A helical minibinder on a PTS EIIB domain: worked questions on its interface

The surface this binder covers is part strand and part loop, and it mixes positive charge, greasy side chains and polar groups. It belongs to a PTS EIIB type-1 domain-containing protein from Enterococcaceae; such domains relay phosphate to sugars during bacterial uptake. Everything below, structures and outcomes alike, is computed, and no binding has been measured.

Target sequence: MDYQKIVKEILEAIGGQENIASATHCVTRLRLNLKSKEYDQERLENVEGAKGVFFNKGQLQIIFGTGTVERVYEAFTKEIDNGKIESVPQETSGQETVPQNEHG
Starting binder, 81 residues: PSAKEIIFVLANRLDAKIKNALSPLQRRRALSVLEKVERVWIERRKYASDREMKNALRRVLDGVTDPYLQDVRREFYRMAQ

Computed backbone of the complex, before any changes:
Amino acid sequence: MDYQKIVKEILEAIGGQENIASATHCVTRLRLNLKSKEYDQERLENVEGAKGVFFNKGQLQIIFGTGTVERVYEAFTKEIDNGKIESVPQETSGQETVPQNEHG
Amino acid sequence: PSAKEIIFVLANRLDAKIKNALSPLQRRRALSVLEKVERVWIERRKYASDREMKNALRRVLDGVTDPYLQDVRREFYRMAQ
């Protein structure tokens, strides 16, 4: 099983890693909290090793089964970590605010 | 709620039961139920309706006798009323 290919297919099916707010897994399923409802159900169901896919309350769950899910998750986190270096655009609202007064 | 929503809730509840199991037997039994619940979704196209999927889930939960898993059964019955 080619886990790097599996992760790439998952990322493509959800519109890229920027759609992911967080990722975890349970004993059988990969669990992805998505920022938007963008995902391709049928494409995900055709990923090698994926036994089923469902989405509820912002969380996409992909059933891989025991053992396999851990390998997918490991490969998934490596891919996300390598891609997390890109800067996030920030508004110029400033991290520091001038106190409303200098003690009045 | 739909069979999909029920499966989502039951699967999450069973995840917690597996994580919190106090013995290998409790863990194995909880995992077995989870896999049967997941199989209903995996094979969902063979059911003619949402009601038939719920009936399949009912058959799975009706077979659960372990005291550790009775709260999962009760949650199913509450949702499927």

On the target, the strands supply Arg29, Arg31, Lys51, Phe54, Phe55, Asn56, Gln61 and Ile63, and the loops supply Cys26, Val27, Thr28 and Thr66. The binder meets them with its first two helices. Each design below changes the current lead, which at first is the starting binder. A design predicted to bind better becomes the new lead with all its substitutions; any other is set aside. It is worth guessing each answer before reading on.

Take p.Ala11Thr + p.Glu38Asp + p.Arg45Pro + p.Lys54Ala. Ala11, on helix 1, only grazes the target's Arg29. On helix 2, Glu38 forms a salt bridge with Arg29, a hydrogen bond to Thr28 and packing against Ile63, while Arg45 pairs with the target's Glu45. Lys54, on helix 3, touches nothing steadily. Does this variant bind more tightly or more loosely than the current lead? Much more loosely, by prediction. Thr11 now packs on Arg29, but Asp38 keeps only the salt bridge and the Ile63 contact, and Pro45 loses its partner. Asp is one carbon shorter than Glu, which may be why Thr28 is no longer reached, though four changes came together.

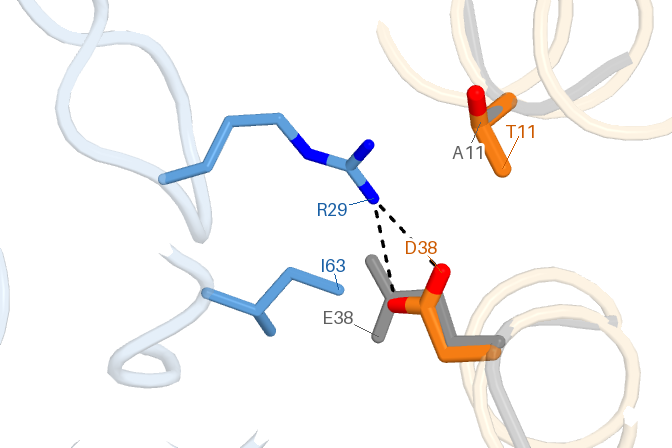
Close-up of p.Glu38Asp and p.Ala11Thr with the target's Arg29 and Ile63, the old binder laid onto the new pose; old side chains are gray, new ones orange and target residues blue. These views use one predicted model apiece and draw its polar contacts as dashes; the discussion ignores those that don't recur across predictions.

Does p.Asn12Ile + p.Leu34Phe improve affinity for the target? Asn12, on helix 1, hydrogen-bonds to the target's Gln61, and Leu34, on helix 2, lightly brushes Val27, Thr28 and Arg29. No: predicted affinity drops sharply. The model does not settle on a way for this variant to dock, so there are no new contacts to read. One plausible factor is that Ile12 has no polar group to offer Gln61; the part played by the bulkier Phe34 cannot be separated.

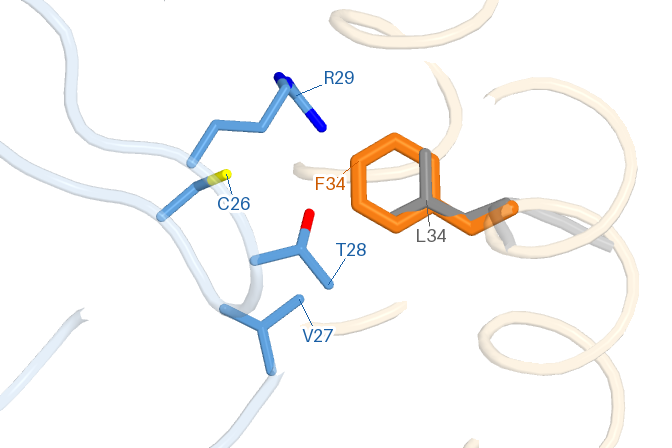
Close-up of p.Leu34Phe with the target's Cys26, Val27, Thr28 and Arg29, the variant laid onto the earlier design's pose.

Do p.Ala11Lys + p.Leu31Val + p.Glu35Tyr + p.Arg45Glu do anything to binding at all? Ala11 sits close to the target's Arg29. Leu31 packs against Thr66, which Glu35, also on helix 2, just reaches. Arg45 still holds its salt bridge with the target's Glu45. Yes, they are predicted to weaken it greatly, and the binder's placement is left uncertain. Charge offers a likely reason: Lys11 would sit near a positive arginine, and Glu45 on the binder would meet Glu45 on the target, like against like.

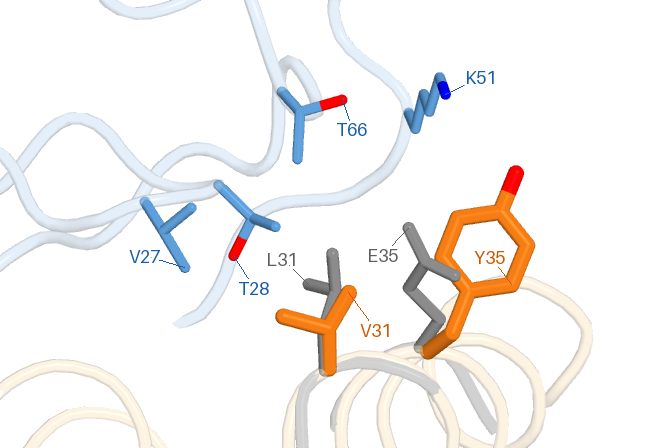
Close-up of p.Leu31Val and p.Glu35Tyr with the target's Val27, Thr28, Lys51 and Thr66, the variant laid onto the earlier design's pose.

Say whether p.Ala11Leu + p.Arg28Glu + p.Glu35Leu + p.Gly63Arg raises binding. Ala11 has its slight contact with the target's Arg29, and Glu35 its slight contact with Thr66. Arg28, on helix 2, and Gly63, on helix 3, have no steady contact with the target. It does, according to the prediction, and this design becomes the current lead. Leu11 packs on Arg29 and Phe54, and the unchanged Leu34 now packs on Thr28. Leu35 has only a faint contact with Thr28, and Glu28 and Arg63 stay off the target. Some contacts go too: Phe8 no longer packs on Phe54 or Gln61, nor Ile18 on Val27. The larger greasy surface of Leu11 may help, but the four changes were never tested apart.

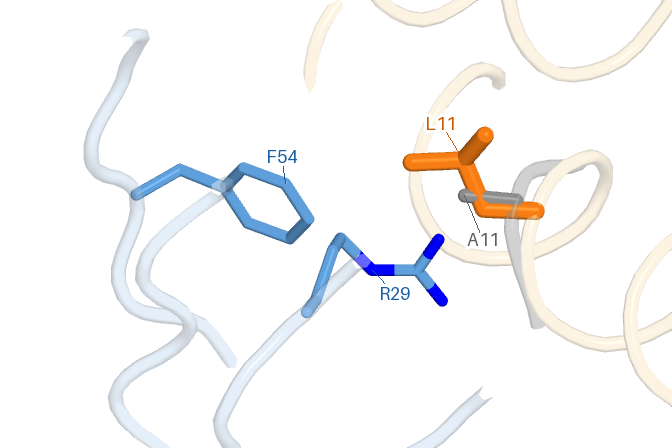
Close-up of p.Ala11Leu with the target's Arg29 and Phe54.

Is p.Asp15Asn + p.Ile42Arg something to regret ordering, binding-wise? Asp15, on helix 1, packs on the target's Cys26 and forms salt bridges with Arg29 and Arg31. Ile42, on helix 2, packs on Lys51 and Ile63. Probably: binding is predicted to get far worse, with no dependable docked arrangement. Asn15 is neutral and cannot form those salt bridges, while Arg42 would bring charge to a spot beside greasy Ile63. Either could be costly, and the pair does not say which matters more.

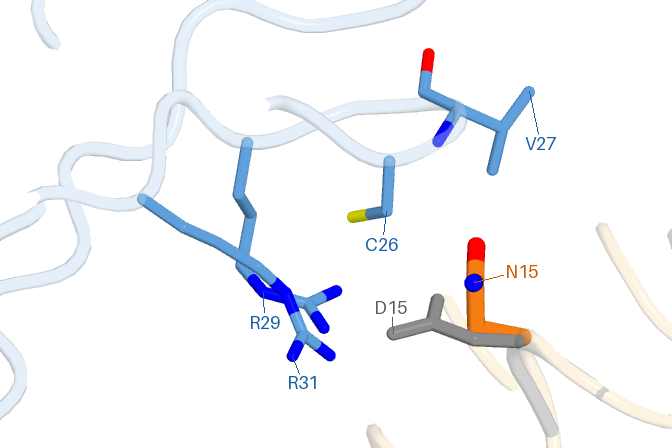
Close-up of p.Asp15Asn with the target's Cys26, Val27, Arg29 and Arg31, the variant laid onto the earlier design's pose.

Does the p.Phe8Gln + p.Leu34His variant bind the target less or more avidly than the current lead? Phe8, on helix 1, packs on the target's Asn56, and Leu34 packs on Thr28. Far less avidly, the model predicts, and it cannot place the variant with confidence. Both substitutions trade a greasy side chain for a polar one, which probably costs buried nonpolar surface.

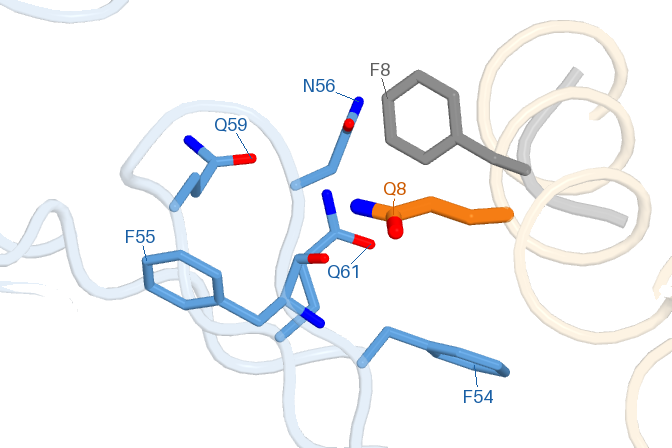
Close-up of p.Phe8Gln with the target's Phe54, Phe55, Asn56, Gln59 and Gln61.

Now p.Arg27Tyr + p.Leu35Thr + p.Ile42Leu + p.Arg45Leu, all on helix 2. Arg27 grazes the target's Val27 and Leu35 grazes Thr28; Ile42 packs on Lys51 and Ile63, and Arg45 pairs with Glu45. Is this variant a tighter or a looser binder than the current lead? A much looser one, by prediction, with no settled pose. Leu45 has no charge with which to answer the target's Glu45, a likely loss. Ile42Leu is a gentle change on paper, and its own effect stays unknown.

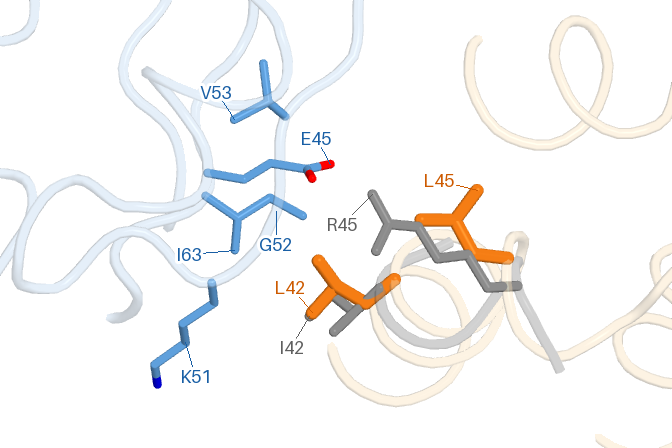
Close-up of p.Ile42Leu and p.Arg45Leu with the target's Glu45, Lys51, Gly52, Val53 and Ile63, the variant laid onto the earlier design's pose.

Does p.Asp15Gly + p.Arg27Glu + p.Glu38Arg + p.Ile42Val improve affinity? Asp15 forms salt bridges with the target's Arg29 and Arg31 and packs on Cys26. Glu38 pairs with Arg29, hydrogen-bonds to Thr28 and packs on Ile63. Ile42 packs on Lys51 and Ile63, and Arg27 barely meets Val27. No, affinity is predicted to fall steeply, and the complex has no trustworthy geometry. Two acids facing the target's arginines are gone, and Arg38 would place positive charge near positive charge, a probable source of repulsion.

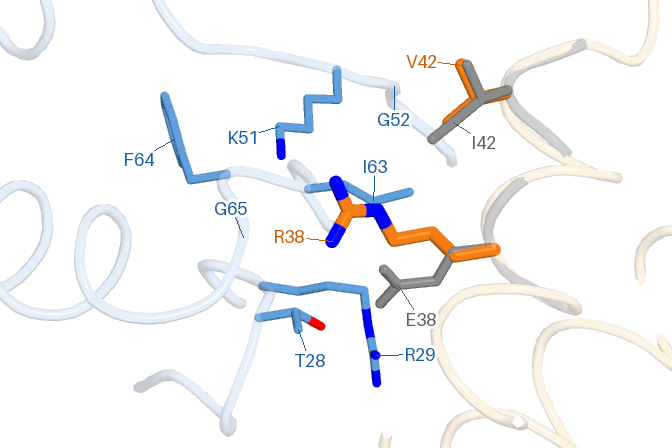
Close-up of p.Glu38Arg and p.Ile42Val with the target's Thr28, Arg29, Lys51, Gly52, Ile63, Phe64 and Gly65, the variant laid onto the earlier design's pose.

Does p.Phe8Thr + p.Leu11Ile have any effect on binding? Phe8 packs on the target's Asn56, and Leu11 packs on Arg29 and Phe54. Yes, a strongly weakening one, as predicted. Yet the contacts look much the same: Thr8 still packs on Asn56 and Ile11 on Arg29 and Phe54. Ile18 gains packing on Val27, while Leu34 loses Thr28. Thr8 is smaller than Phe and not aromatic, so it probably buries less, but the contact list alone does not account for so large a drop.

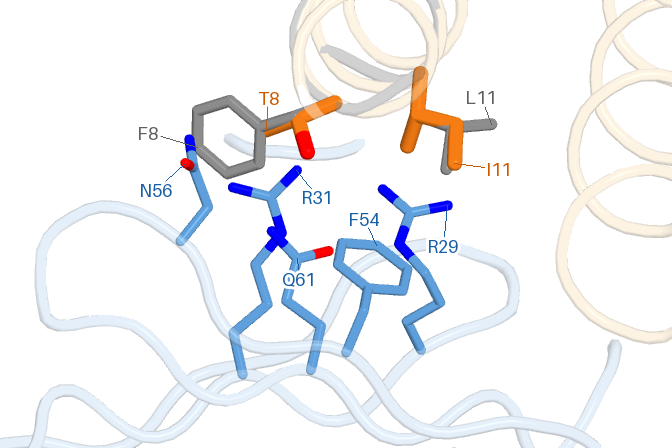
Close-up of p.Leu11Ile and p.Phe8Thr with the target's Arg29, Arg31, Phe54, Asn56 and Gln61, the old binder laid onto the new pose.

Say whether p.Lys4Gln + p.Leu34Tyr + p.Trp41Tyr + p.Arg45Ala raises binding. Lys4, on helix 1, hydrogen-bonds to the backbone of the target's Phe55. Leu34 packs on Thr28. Trp41, on helix 2, packs on Val53 and Phe54 and hydrogen-bonds to the backbone of Val53. Arg45 pairs with Glu45. It doesn't; the prediction is for much lower binding. Tyr34 is busy, packing on Val27, Thr28 and Arg29 with hydrogen bonds to the last two, and Tyr41 keeps the Val53 backbone bond. But Gln4 only skims Phe54, Ala45 touches nothing, and the unchanged Glu38 loses its salt bridge with Arg29. The loss of charge pairs may outweigh the new contacts.

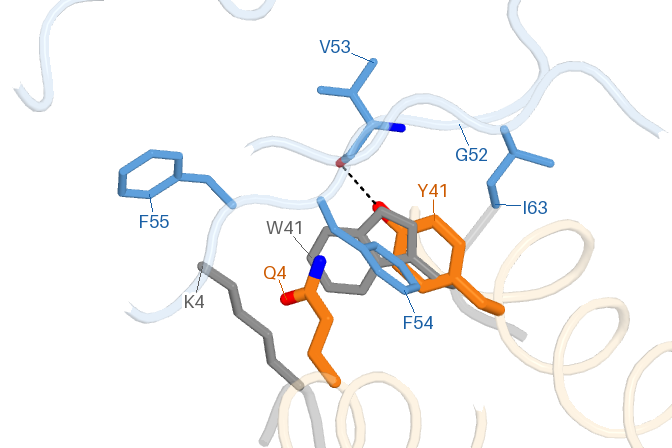
Close-up of p.Trp41Tyr and p.Lys4Gln with the target's Gly52, Val53, Phe54, Phe55 and Ile63.

Would p.Trp41Gln + p.Arg44Gln be a regrettable order, binding-wise? Trp41 packs on the target's Val53 and Phe54 and hydrogen-bonds to the backbone of Val53, and Arg44, on helix 2, forms a salt bridge with Glu45. No: binding is predicted to improve, and this design takes over as the current lead. The binder shifts on the surface. Gln41 hydrogen-bonds to Arg29 and packs on Phe54, and Gln44 lies only loosely near Phe54. Phe8 regains packing on Phe54 and Gln61, and Leu31 adds Val27, while Lys4 loses its bond to Phe55 and Leu11 loses Arg29 and Phe54. A polar, less bulky residue at 41 may suit the spot beside Arg29, though the two changes were made together.

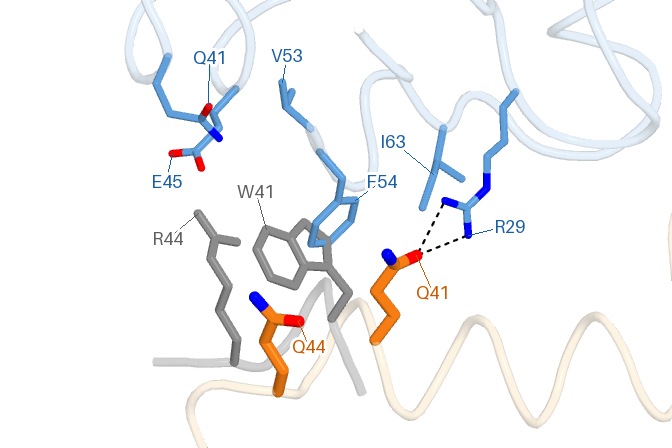
Close-up of p.Trp41Gln and p.Arg44Gln with the target's Arg29, Gln41, Glu45, Val53, Phe54 and Ile63.

Less avid or more avid than the current lead: which is the p.Phe8Met + p.Gln41Arg variant? Phe8 packs on the target's Phe54, Asn56 and Gln61, and Gln41 hydrogen-bonds to Arg29 and packs on Phe54. Much less avid, in the model's estimate, with the docking left unresolved. Met8 is greasy but not aromatic, and Arg41 would bring a positive charge towards Arg29; the second looks the likelier problem, but the pair leaves this open.

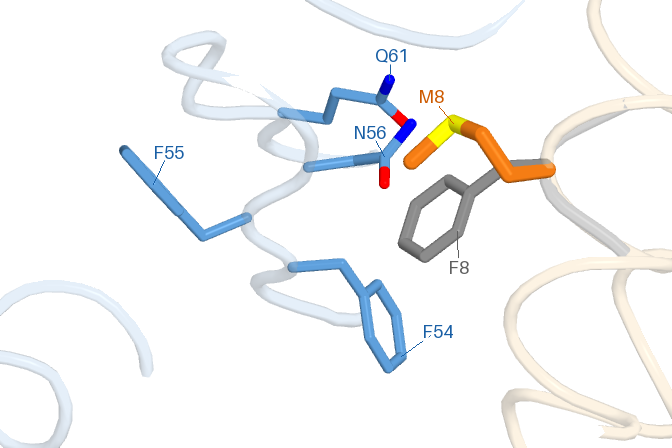
Close-up of p.Phe8Met with the target's Phe54, Phe55, Asn56 and Gln61, the variant laid onto the earlier design's pose.

Would p.Ala3Val + p.Asn12Asp + p.Gln41Tyr + p.Gln44Phe hold the target more tightly or more loosely than the current lead? Ala3, on helix 1, makes no steady contact. Asn12 hydrogen-bonds to the target's Arg31, Gln41 bonds to Arg29 and packs on Phe54, and Gln44 sits at the margin of Phe54. Considerably more loosely, it is predicted. The pose moves again. Asp12 forms a salt bridge with Arg31, Asp15 one with Arg29, and Tyr41 bonds to the backbone of Val53 while packing on Phe54. Val3 and Phe44 touch nothing steadily, and Leu34 loses Val27. Gaining salt bridges does not rescue the design. Phe44 may leave a greasy ring without a partner, but the contacts do not really explain the size of the drop.

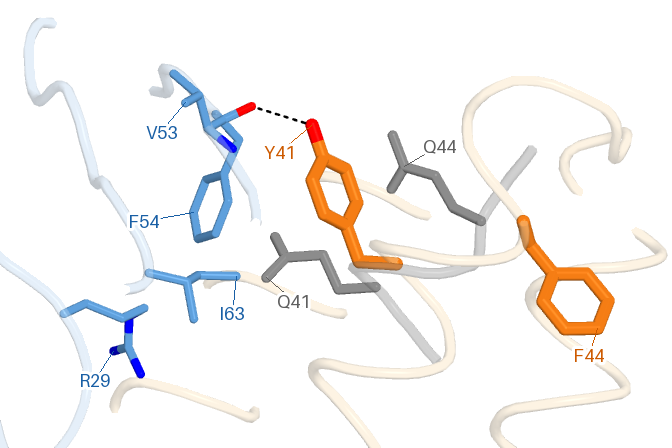
Close-up of p.Gln41Tyr and p.Gln44Phe with the target's Arg29, Val53, Phe54 and Ile63.

Is affinity improved by p.Ile18Val + p.Val33Ala + p.Gln41Trp + p.Gln44Lys? Ile18, on helix 1, barely meets the target's Val27, and Val33, on helix 2, meets nothing. Gln41 has its hydrogen bond to Arg29 and packing on Phe54, and Gln44 its weak contact with Phe54. No, predicted affinity drops a great deal. In a shifted pose, Val18 packs on Val27, Trp41 packs on Phe54, and Lys4 and Ile7 join it there; the backbone of Leu11 hydrogen-bonds to Arg29. Leu31 and Leu34 both lose Val27. Trp41 cannot replace the side-chain bond from Gln41 to Arg29, which may be part of the cost.

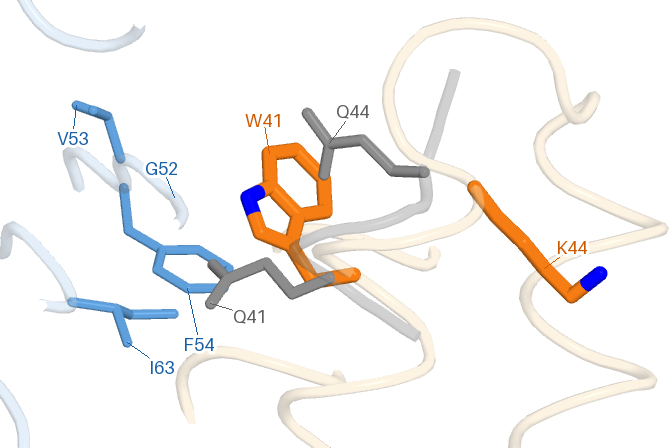
Close-up of p.Gln41Trp and p.Gln44Lys with the target's Gly52, Val53, Phe54 and Ile63, the old binder laid onto the new pose.

Does p.Glu38Asn + p.Gln41Trp change binding? Glu38 forms a salt bridge with the target's Arg29, hydrogen-bonds to Thr28 and packs on Thr28, Arg29 and Ile63. Gln41 also hydrogen-bonds to Arg29, and packs on Phe54. Yes, it is expected to weaken it severely, and no reliable pose emerges. Asn38 is uncharged, so the salt bridge with Arg29 is unavailable, a probable loss on top of whatever Trp41 does.

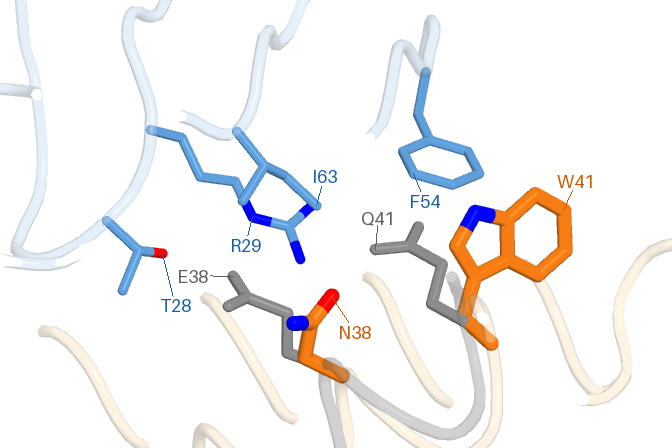
Close-up of p.Glu38Asn and p.Gln41Trp with the target's Thr28, Arg29, Phe54 and Ile63, the variant laid onto the earlier design's pose.

Say whether binding rises with p.Leu34Val + p.Gln41Trp + p.Ile42Glu + p.Gln44Trp. Leu34 packs on the target's Val27, Ile42 on Ile63 and Gln41 on Phe54, with its bond to Arg29; Gln44 makes slight contact with Phe54. It doesn't; it is predicted to fall heavily, and the model gives no firm position for the binder. Glu42 would set a charge against greasy Ile63, which is likely unfavorable, but three other changes accompany it.

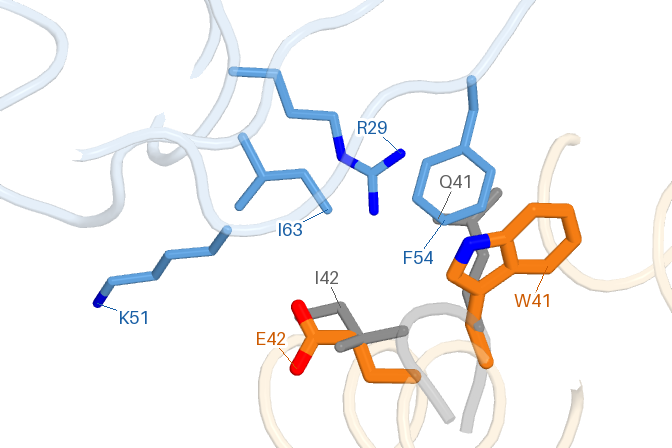
Close-up of p.Gln41Trp and p.Ile42Glu with the target's Arg29, Lys51, Phe54 and Ile63, the variant laid onto the earlier design's pose.

Would one regret p.Leu31Tyr + p.Leu35Gln + p.Glu38Tyr + p.Gln41Ile? Leu31 packs on the target's Val27 and Thr66, and Leu35 only nears Thr28. Glu38 holds Arg29 by a salt bridge and Thr28 by a hydrogen bond, and Gln41 adds its own hydrogen bond to Arg29. Probably, since binding is predicted to be far worse, again without a clear pose. Neither Tyr38 nor Ile41 carries a negative charge, and Ile41 cannot hydrogen-bond through its side chain, so Arg29 is likely left poorly satisfied.

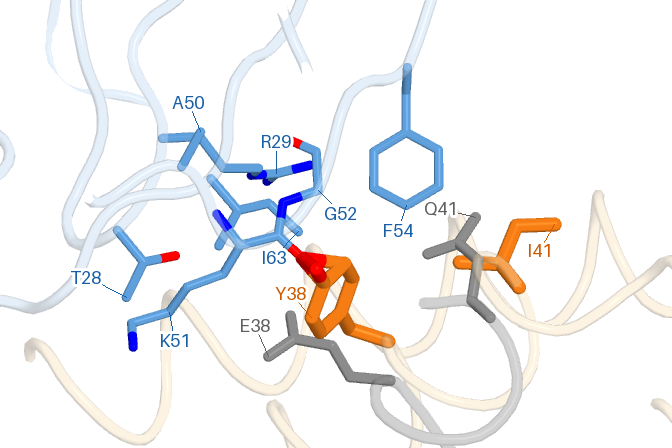
Close-up of p.Glu38Tyr and p.Gln41Ile with the target's Thr28, Arg29, Ala50, Lys51, Gly52, Phe54 and Ile63.

Does p.Phe8Glu + p.Ile42Trp make the binder more avid or less? Phe8 packs on the target's Phe54, Asn56 and Gln61, and Ile42 packs on Ile63. Much less avid, by prediction. The pose shifts: Glu8 forms a salt bridge with Arg31 and a hydrogen bond to Gln61, and Trp42 hydrogen-bonds to the backbone of Lys51. Ile18 packs on Val27, but Asn12 loses Arg31 and Leu31 loses Val27. The new polar contacts probably do not repay the greasy packing given up at both positions.

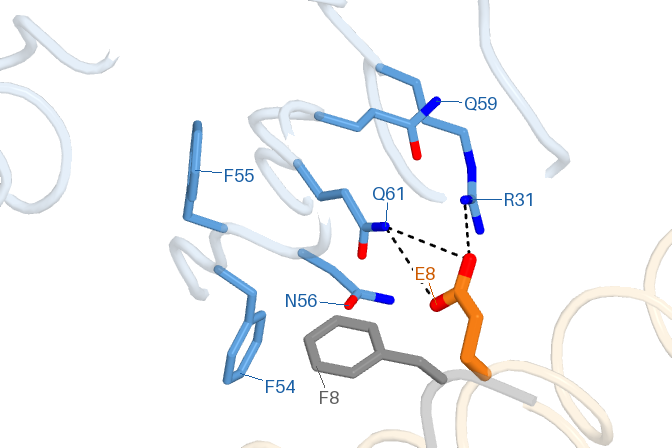
Close-up of p.Phe8Glu with the target's Arg31, Phe54, Phe55, Asn56, Gln59 and Gln61.

The overall best is therefore the lead that carries p.Ala11Leu, p.Arg28Glu, p.Glu35Leu, p.Trp41Gln, p.Arg44Gln and p.Gly63Arg. It is predicted to bind far better than the starting binder, with a confidently modelled interface.

Final binder: PSAKEIIFVLLNRLDAKIKNALSPLQRERALSVLLKVERVQIEQRKYASDREMKNALRRVLDRVTDPYLQDVRREFYRMAQ

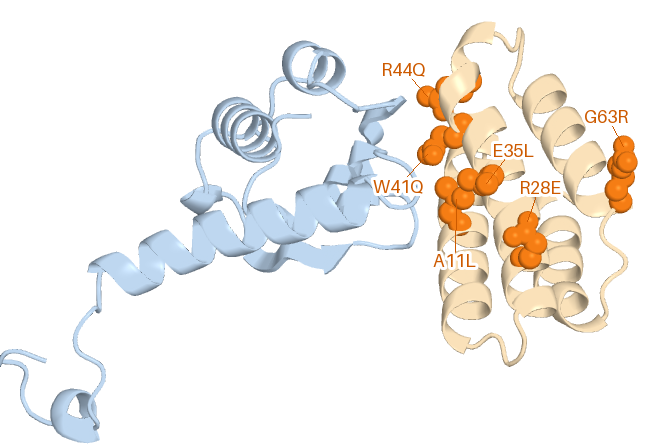
The whole final complex, with the target in pale blue, the binder in pale orange and the side chains that differ from the start shown as orange spheres.

What does this target want from a binder? The predictions favor an acid at 38, and specifically Glu, which reaches the target's Arg29, Thr28 and Ile63 together; Asp, Asn, Arg and Tyr all appear in much weaker designs. They favor Asp at 15, beside Cys26 and near the arginines, where Asn and Gly fare badly in company. At 8 they favor the aromatic Phe against Phe54, Asn56 and Gln61; Gln, Thr, Met and Glu all come with large predicted losses. At 42 they favor Ile against Ile63, over charged, larger or even similar greasy residues. Leu at 31 and 34 suits the patch around Val27 and Thr66, and Asn at 12 suits Arg31.

Position 41 teaches the most. Gln, bonding to Arg29 and packing on Phe54, belongs to the best design, while Trp, Tyr, Arg and Ile there accompany weaker ones. Gln44 arrived with it, so their shares cannot be divided. Leu11 came in with an improvement too, but makes no notable contact in the final pose, so its role is unclear.

What the predictions disfavor is positive charge brought towards Arg29, charge set against Ile63, and the loss of greasy surface at 8. They also warn against counting contacts: several designs gain salt bridges or hydrogen bonds and are still predicted to bind much worse. Nearly every lesson here rests on substitutions made together, so single changes at 8, 38, 41 and 42 would be the clearest next questions.